# Designing a minibinder for a secreted Xanthomonadales protein

The target, a secreted Xanthomonadales protein or possibly one domain of it: MFRRFIAVLAVLLAVAGPAHADSHRTRYVDPYSYFTTDAQFEAWYSLRARLAVGFDDICGDTFCEGDFSNIAPLRFQCSVQAGNGRIGRCVWSFAASEEDIDPATGALEVRQPTWQCPIQLGPHTTIDELLAALAGDDPLQTALPGTASSIYDSLGHCL

The starting minibinder: NKKKEEELKKVFEEYEKDMKHLLKKASEFGNYFSEEDKKELALDFKFAPKVYEKKVEKILEED

Co-folded model of the target and the binder:
Amino acid sequence: MFRRFIAVLAVLLAVAGPAHADSHRTRYVDPYSYFTTDAQFEAWYSLRARLAVGFDDICGDTFCEGDFSNIAPLRFQCSVQAGNGRIGRCVWSFAASEEDIDPATGALEVRQPTWQCPIQLGPHTTIDELLAALAGDDPLQTALPGTASSIYDSLGHCL
Amino acid sequence: NKKKEEELKKVFEEYEKDMKHLLKKASEFGNYFSEEDKKELALDFKFAPKVYEKKVEKILEED
């Protein structure tokens, strides 16, 4: 006789289901897939261009004084929640090269490192908030939304 | 209108610097580019003229 024990088992199975469903509803995309207006596309280009030029302008006196004099900025990328524009992560990638000649043998050694520098964002920063905060001429040194730190400070922990 | 000429010259120099940076990155480091990096670069070439056109228009509208 299977009277009342079946109903208890069904209740336990129902409680487990919601946790898995919530993880499938969050989708992250690149900023160009999130944006809908020309102003957003233009602001995103402008930020990345000003970051790249700004890095190159200061590298000789800062990050390029070490082992690599030719560190080049590559991709500045963010993941963005498709529904609300909240940033998951921003990472700025860099590369360099160096050639050394062995004076005794003439052997040529080539090194080509890369860096993936995470940007230290305040919690709950949206991509539109980031674009607005960094719209000025010096996005490297500007304090990030809700923080006292900048992209430059994040690069100091990486490069 | 010498002030406007200097401002326009600065904008064209910025555009040249940006384009040189994009071309250098593509030519020297293109082997690090994913397919997504290539698509993003194409969008950069699409939107860069719009940004600089707006800068020029703003200067020409000054008194």

The target site combines helices, carrying Tyr32, Phe41, Glu42, Tyr45, Arg48, Ala52 and Val53, with strands carrying Ala72, Pro73, Leu74, Arg75, Gln77, Ala95 and Thr114. Asp30 lies in a loop.

All structures and outcomes here come from modelling, and none has been checked by experiment. Every substitution is in the binder, and each mutant is compared with the template, the best design so far. The first template is the starting sequence, which has no reliable modelled placement on the target.

## 1. Asp18Ser

What does Asp18Ser do in the binder's first helix?

Prediction: The mutant ranks better and becomes the template. The binder now finds a defined position, with Ser18 hydrogen-bonding to target Tyr45. A small, neutral hydroxyl probably fits here more easily than a carboxylate, which is costly to shield from water.

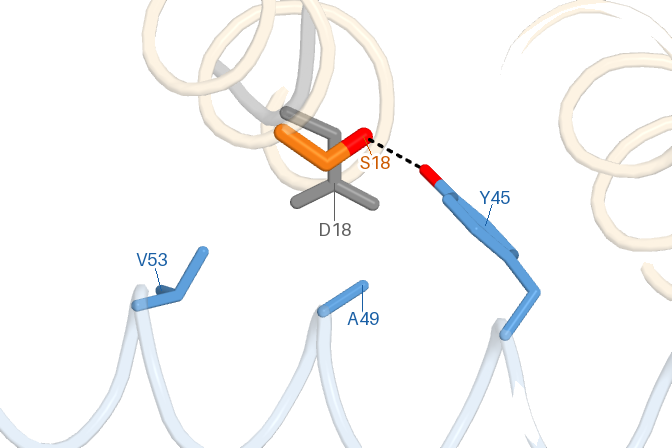
Asp18Ser beside target Tyr45, Ala49 and Val53, with the old side chain gray, the new one orange and target residues blue. Here and below, any dashes link polar atoms that lie close in one sampled model; a bond that most other predictions lack is treated as absent in the text.

## 2. Ser18Asp, Glu40Asp, Val51Ile

How does Ser18Asp fare with Glu40Asp and Val51Ile in the second helix?

Prediction: The combination ranks worse, and its placement is uncertain. In the template, Ser18 bonds to target Tyr45, Glu40 forms salt bridges with target Arg48 and Arg75, and Val51 rests against target Glu42. Restoring Asp18 is a plausible cause, though the other substitutions may contribute.

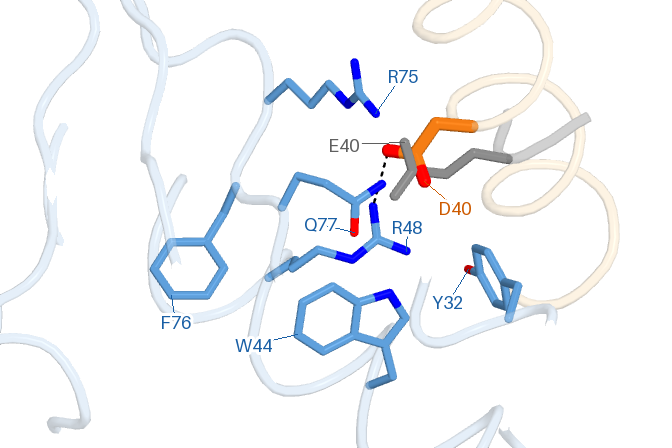
Glu40Asp with target Tyr32, Arg48, Arg75 and Gln77.

## 3. Leu43Ile

Does Leu43Ile, in the second helix, matter?

Prediction: The ranking is essentially unchanged, so the template stays. Both side chains lie against target Tyr32, which seems to accept either hydrophobic shape.

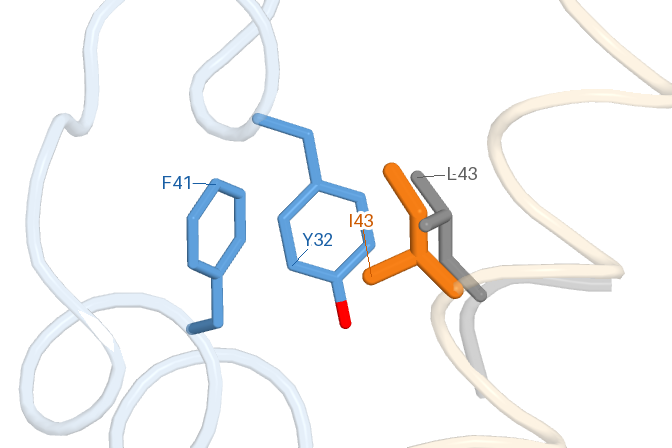
Leu43Ile with target Tyr32 and Phe41.

## 4. Tyr15Phe, Ala48Ile, Val51Lys

What follows from combining Tyr15Phe, Ala48Ile and Val51Lys?

Prediction: This mutant ranks far worse and cannot be placed reliably. In the template, Tyr15 has no consistent target contact, while Ala48 sits against target Tyr45 and Val51 against target Glu42. Larger side chains may crowd these snug positions, but no substitution is isolated.

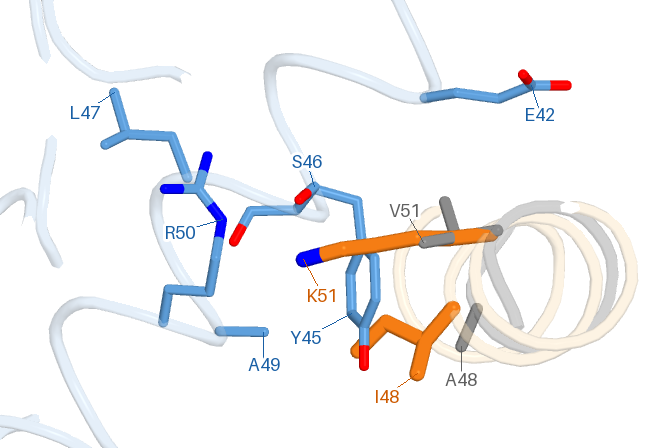
Val51Lys and Ala48Ile, laid onto the template's pose, near target Glu42, Tyr45 and Ala49.

## 5. Lys25Leu

What is the effect of Lys25Leu in the first helix?

Prediction: The modelled interaction gets much stronger, and this mutant becomes the template. Lys25 has no lasting partner, whereas Leu25 packs against target Leu74. Binder Tyr32 also gains contact with target Leu74 and Thr114. Covering this greasy strand surface apparently outweighs a new, like-charged approach of binder Glu40 to target Asp30.

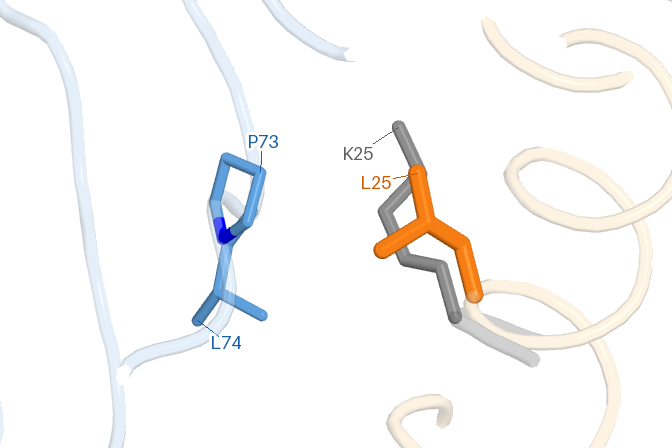
Lys25Leu with target Pro73 and Leu74.

## 6. Tyr32Leu

How does the first helix respond to Tyr32Leu?

Prediction: The mutant is predicted to bind more weakly. The binder's tyrosine covers target Leu74, Ala95 and Thr114, while leucine only grazes them, suggesting that reach and a broad ring matter. Binder Lys17 also loses a salt bridge with target Asp57.

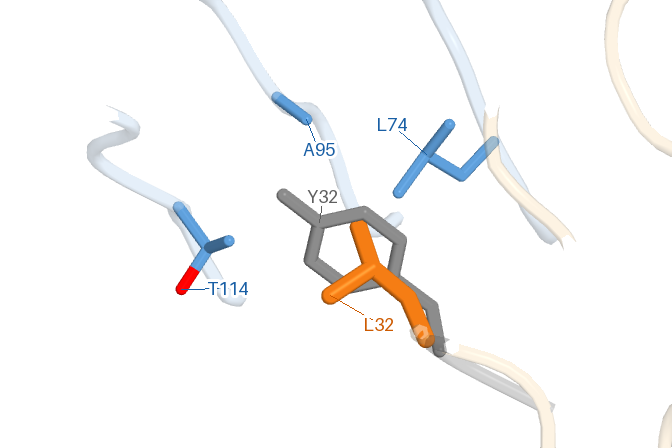
Tyr32Leu with target Leu74, Ala95 and Thr114.

## 7. Glu40Arg, Phe47Val, Lys55Tyr

What do Glu40Arg, Phe47Val and Lys55Tyr do in the second helix?

Prediction: Together they are predicted to destabilize the complex. Arg40 turns the repulsion from target Asp30 into a salt bridge, but gives up a hydrogen bond to target Gln77 and approaches the positive target Arg75. Val47 touches target Glu42 and Tyr45, losing phenylalanine's contacts with target Tyr32 and Phe41. Tyr55 merely brushes target Ser46, and the bridge from binder Lys17 to target Asp57 disappears. The losses cannot be assigned to one substitution.

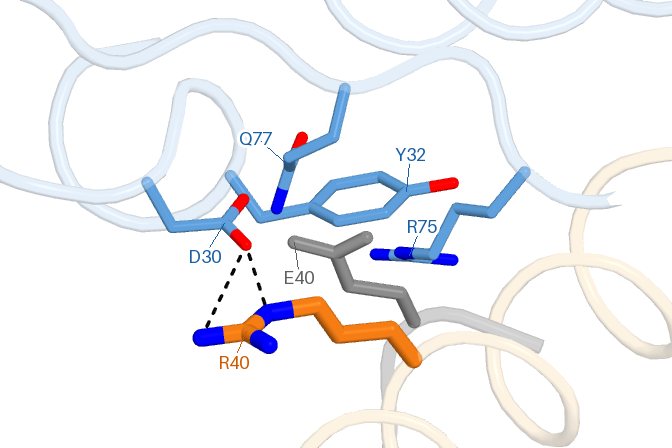
Glu40Arg with target Asp30, Tyr32, Arg75 and Gln77.

## 8. Phe29Tyr

What happens when Phe29Tyr adds a hydroxyl in the first helix?

Prediction: The mutant ranks about level with the template, which is kept. Either ring lies on target Ala72 and Leu74, so the hydroxyl seems tolerated without adding much.

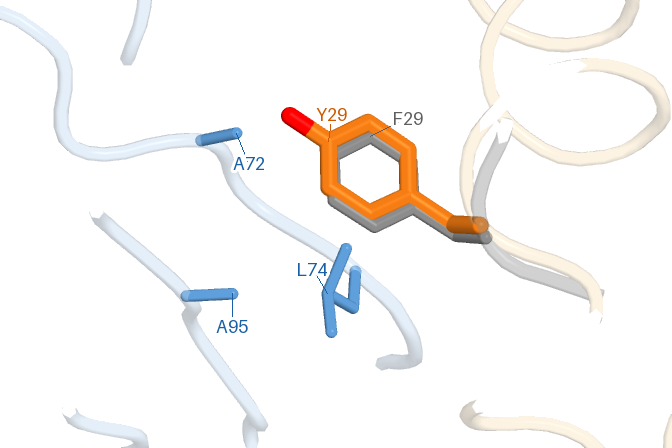
Phe29Tyr with target Ala72, Leu74 and Ala95.

## 9. Tyr32Asn, Asp37Phe, Lys50Glu

How do Tyr32Asn, Asp37Phe and Lys50Glu act together?

Prediction: The modelled interaction becomes much weaker. Asn32 loses the tyrosine's hold on the target strands. Phe37 still touches target Arg75 but cannot form aspartate's salt bridge, and Glu50 brings negative charge near target Asp38 and Glu42. Any of these could hurt, despite new packing by binder Asp44 and Phe47.

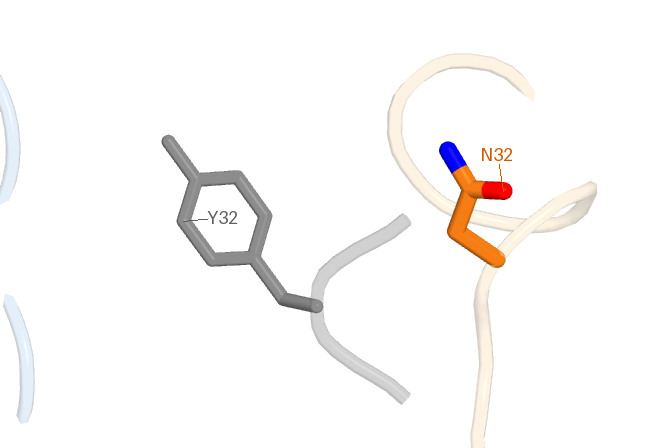
Tyr32Asn, with the old binder laid onto the new pose and no target residue near enough to draw.

## 10. Phe29Tyr, Leu43Ile, Phe47Met

What comes of joining Phe29Tyr, Leu43Ile and Phe47Met?

Prediction: This mutant is predicted to bind more tightly, and all three substitutions enter the template. Tyr29 extends to target Ala95, and Ile43 to target Phe41. Met47 keeps target Phe41 and Glu42 and trades target Tyr32 for Tyr45, which binder Tyr52 releases. Flexible methionine may suit this aromatic surface. The other two substitutions are neutral alone, pointing to Met47 or to cooperation, but Met47 is never tested separately.

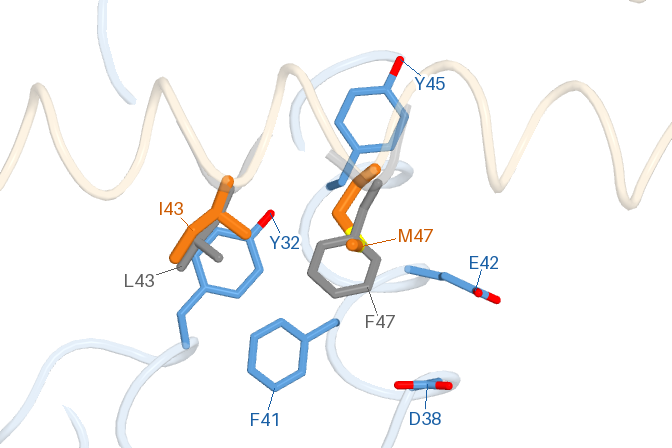
Phe47Met and Leu43Ile with target Tyr32, Phe41, Glu42 and Tyr45.

## 11. Tyr32Leu

How does Tyr32Leu fare in this template?

Prediction: Binding is again predicted to weaken. Leucine scarcely reaches target Leu74, Ala95 and Thr114, and binder Ser18 loses its hydrogen bond to target Tyr45. Hydrophobicity alone appears insufficient here.

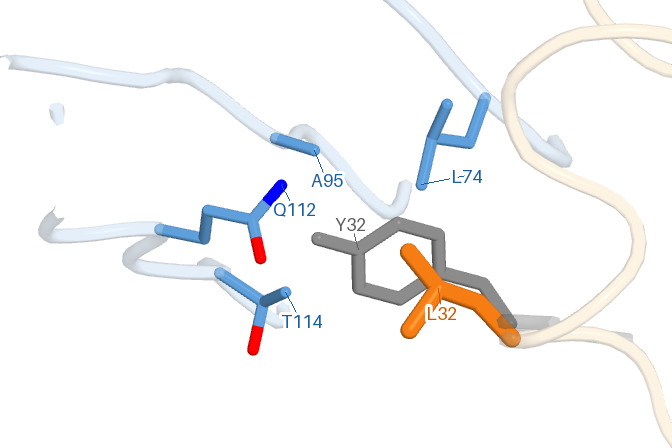
Tyr32Leu with target Leu74, Ala95, Gln112 and Thr114.

## 12. Tyr32Arg

What does Tyr32Arg do at the same position?

Prediction: It is predicted to destabilize the complex greatly. Arginine loses target Leu74 and only skims target Ala95, Gln112, Pro113 and Thr114. A long, charged chain is probably a poor replacement for a ring on this uncharged patch.

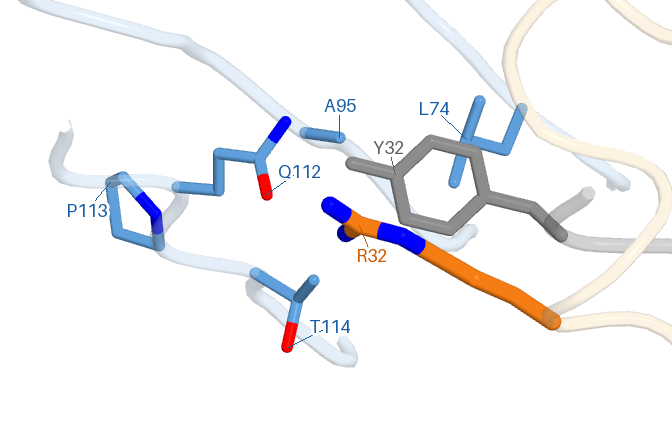
Tyr32Arg with target Leu74, Ala95, Gln112, Pro113 and Thr114.

## 13. Phe33Tyr

What is the effect of Phe33Tyr in the binder's loop?

Prediction: The mutant ranks worse. Both rings make only glancing contact with target Leu74 and Arg75, so the contacts do not explain the result.

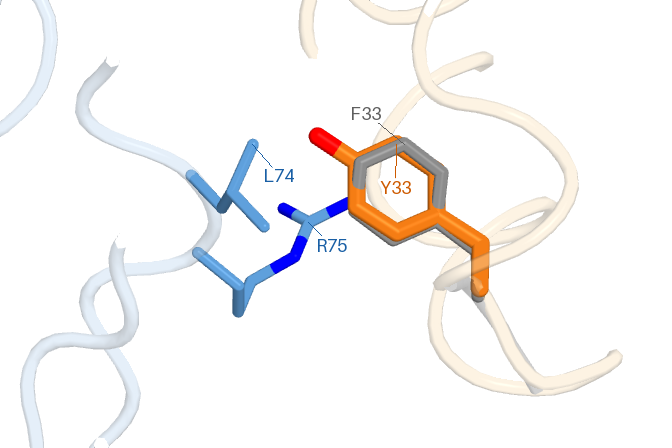
Phe33Tyr with target Leu74 and Arg75.

## 14. Phe12Leu, Lys17Arg, Lys46Tyr

How do Phe12Leu, Lys17Arg and Lys46Tyr combine?

Prediction: The modelled interaction gets weaker. Arg17 keeps lysine's contact with target Val53 and adds a salt bridge to target Asp57, but binder Tyr32 slips off target Ala95. Positions 12 and 46 have no steady target partner before or after. They might affect the binder's own fold, but the cause is unresolved.

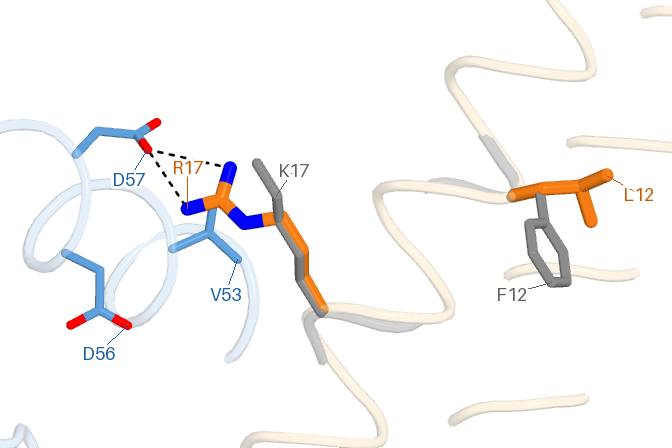
Lys17Arg and Phe12Leu, with the old binder laid onto the new pose, and target Val53, Asp56 and Asp57.

## 15. His21Leu, Leu22Val, Tyr32His

What do His21Leu, Leu22Val and Tyr32His do to the first helix?

Prediction: The mutant ranks worse, and the binder shifts. Leu21 keeps target Ala52 but exchanges target Pro73 for Val53 and Asp56. Val22 loses a faint contact with target Tyr45, and His32 has no steady partner. Binder Ser18 and Tyr29 let go of target Tyr45 and Ala72, respectively. Binder Tyr52 regains target Tyr45, while binder Lys55 nears the like-charged target Arg50. Losing the tyrosine probably contributes, given the single substitutions there.

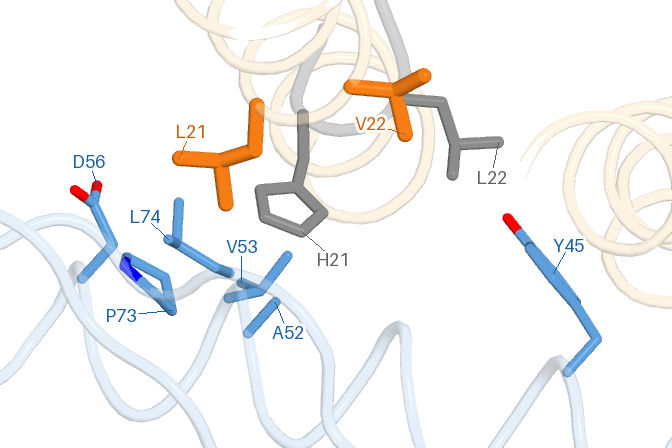
His21Leu and Leu22Val with target Tyr45, Ala52, Val53, Asp56 and Pro73.

## 16. His21Met, Tyr29Ile, Tyr32Ser

What results from His21Met, Tyr29Ile and Tyr32Ser?

Prediction: Much weaker binding is predicted. Met21 retains target Ala52 and Pro73 and adds target Asp56, but neither Ile29 nor Ser32 keeps a stable target contact. Removing both rings from around target Leu74 and Ala95 is the likeliest explanation.

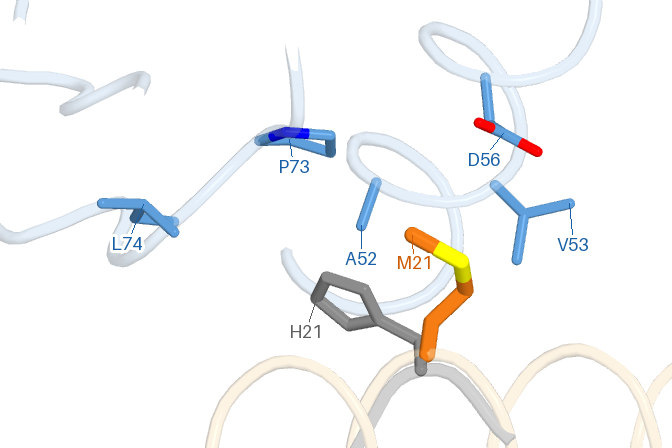
His21Met with target Ala52, Asp56 and Pro73.

## 17. Lys54Glu

What does the charge reversal Lys54Glu do in the second helix?

Prediction: The ranking hardly moves, and the template stays. A salt bridge with target Glu42 becomes a like-charge approach. However, binder Lys50 now bridges to target Asp38 and Glu42, and binder Glu40 touches target Arg75, which may compensate.

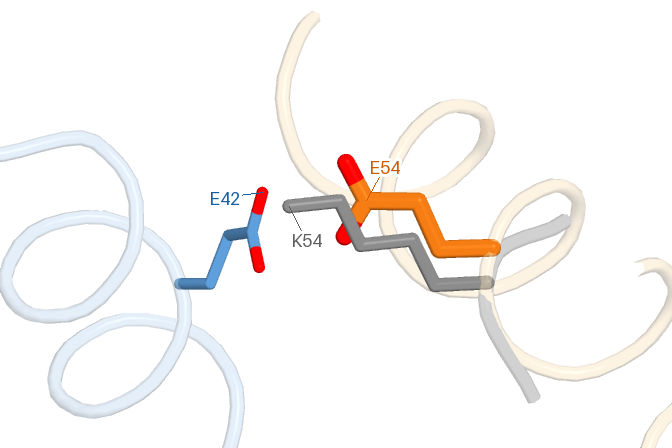
Lys54Glu with target Glu42.

## The resulting design

The best design is mutant 10, carrying Asp18Ser, Lys25Leu, Phe29Tyr, Leu43Ile and Phe47Met. It ranks far better than the start and has a confidently modelled interface.

Its sequence: NKKKEEELKKVFEEYEKSMKHLLKLASEYGNYFSEEDKKELAIDFKMAPKVYEKKVEKILEED

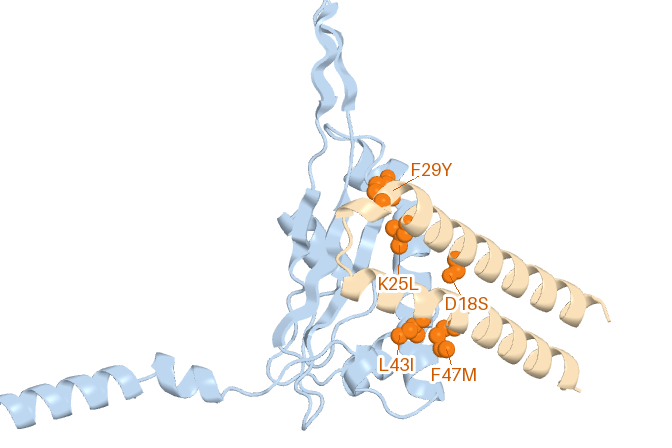
The whole complex, with the target pale blue, the binder pale orange and side chains that differ from the start as orange spheres.

## What this target wants

On the binder's first helix, the predictions favor a hydrophobic face over target Leu74 and its neighbors: leucine at 25, phenylalanine or tyrosine at 29, and tyrosine at 32, where every mutant carrying a replacement ranks lower. They also favor serine over aspartate at 18, facing target Tyr45. Binder His21 lies against target Ala52 and Pro73.

On the second helix, the favored design places Ile43 and Met47 against the target's aromatic residues, with compact Ala48 and Val51 beside target Tyr45. Binder Glu40 hydrogen-bonds to target Gln77, and binder Asp44 bonds to target Tyr32 and forms a salt bridge with target Arg48.

The predictions argue against lysine at binder position 25, arginine or leucine at 32, tyrosine at 33 and, less certainly, extra bulk at 48 and 51. Individual salt bridges are a poor guide: mutants that gain one at 17 or 40 rank worse, while losing the one at 54 makes little predicted difference.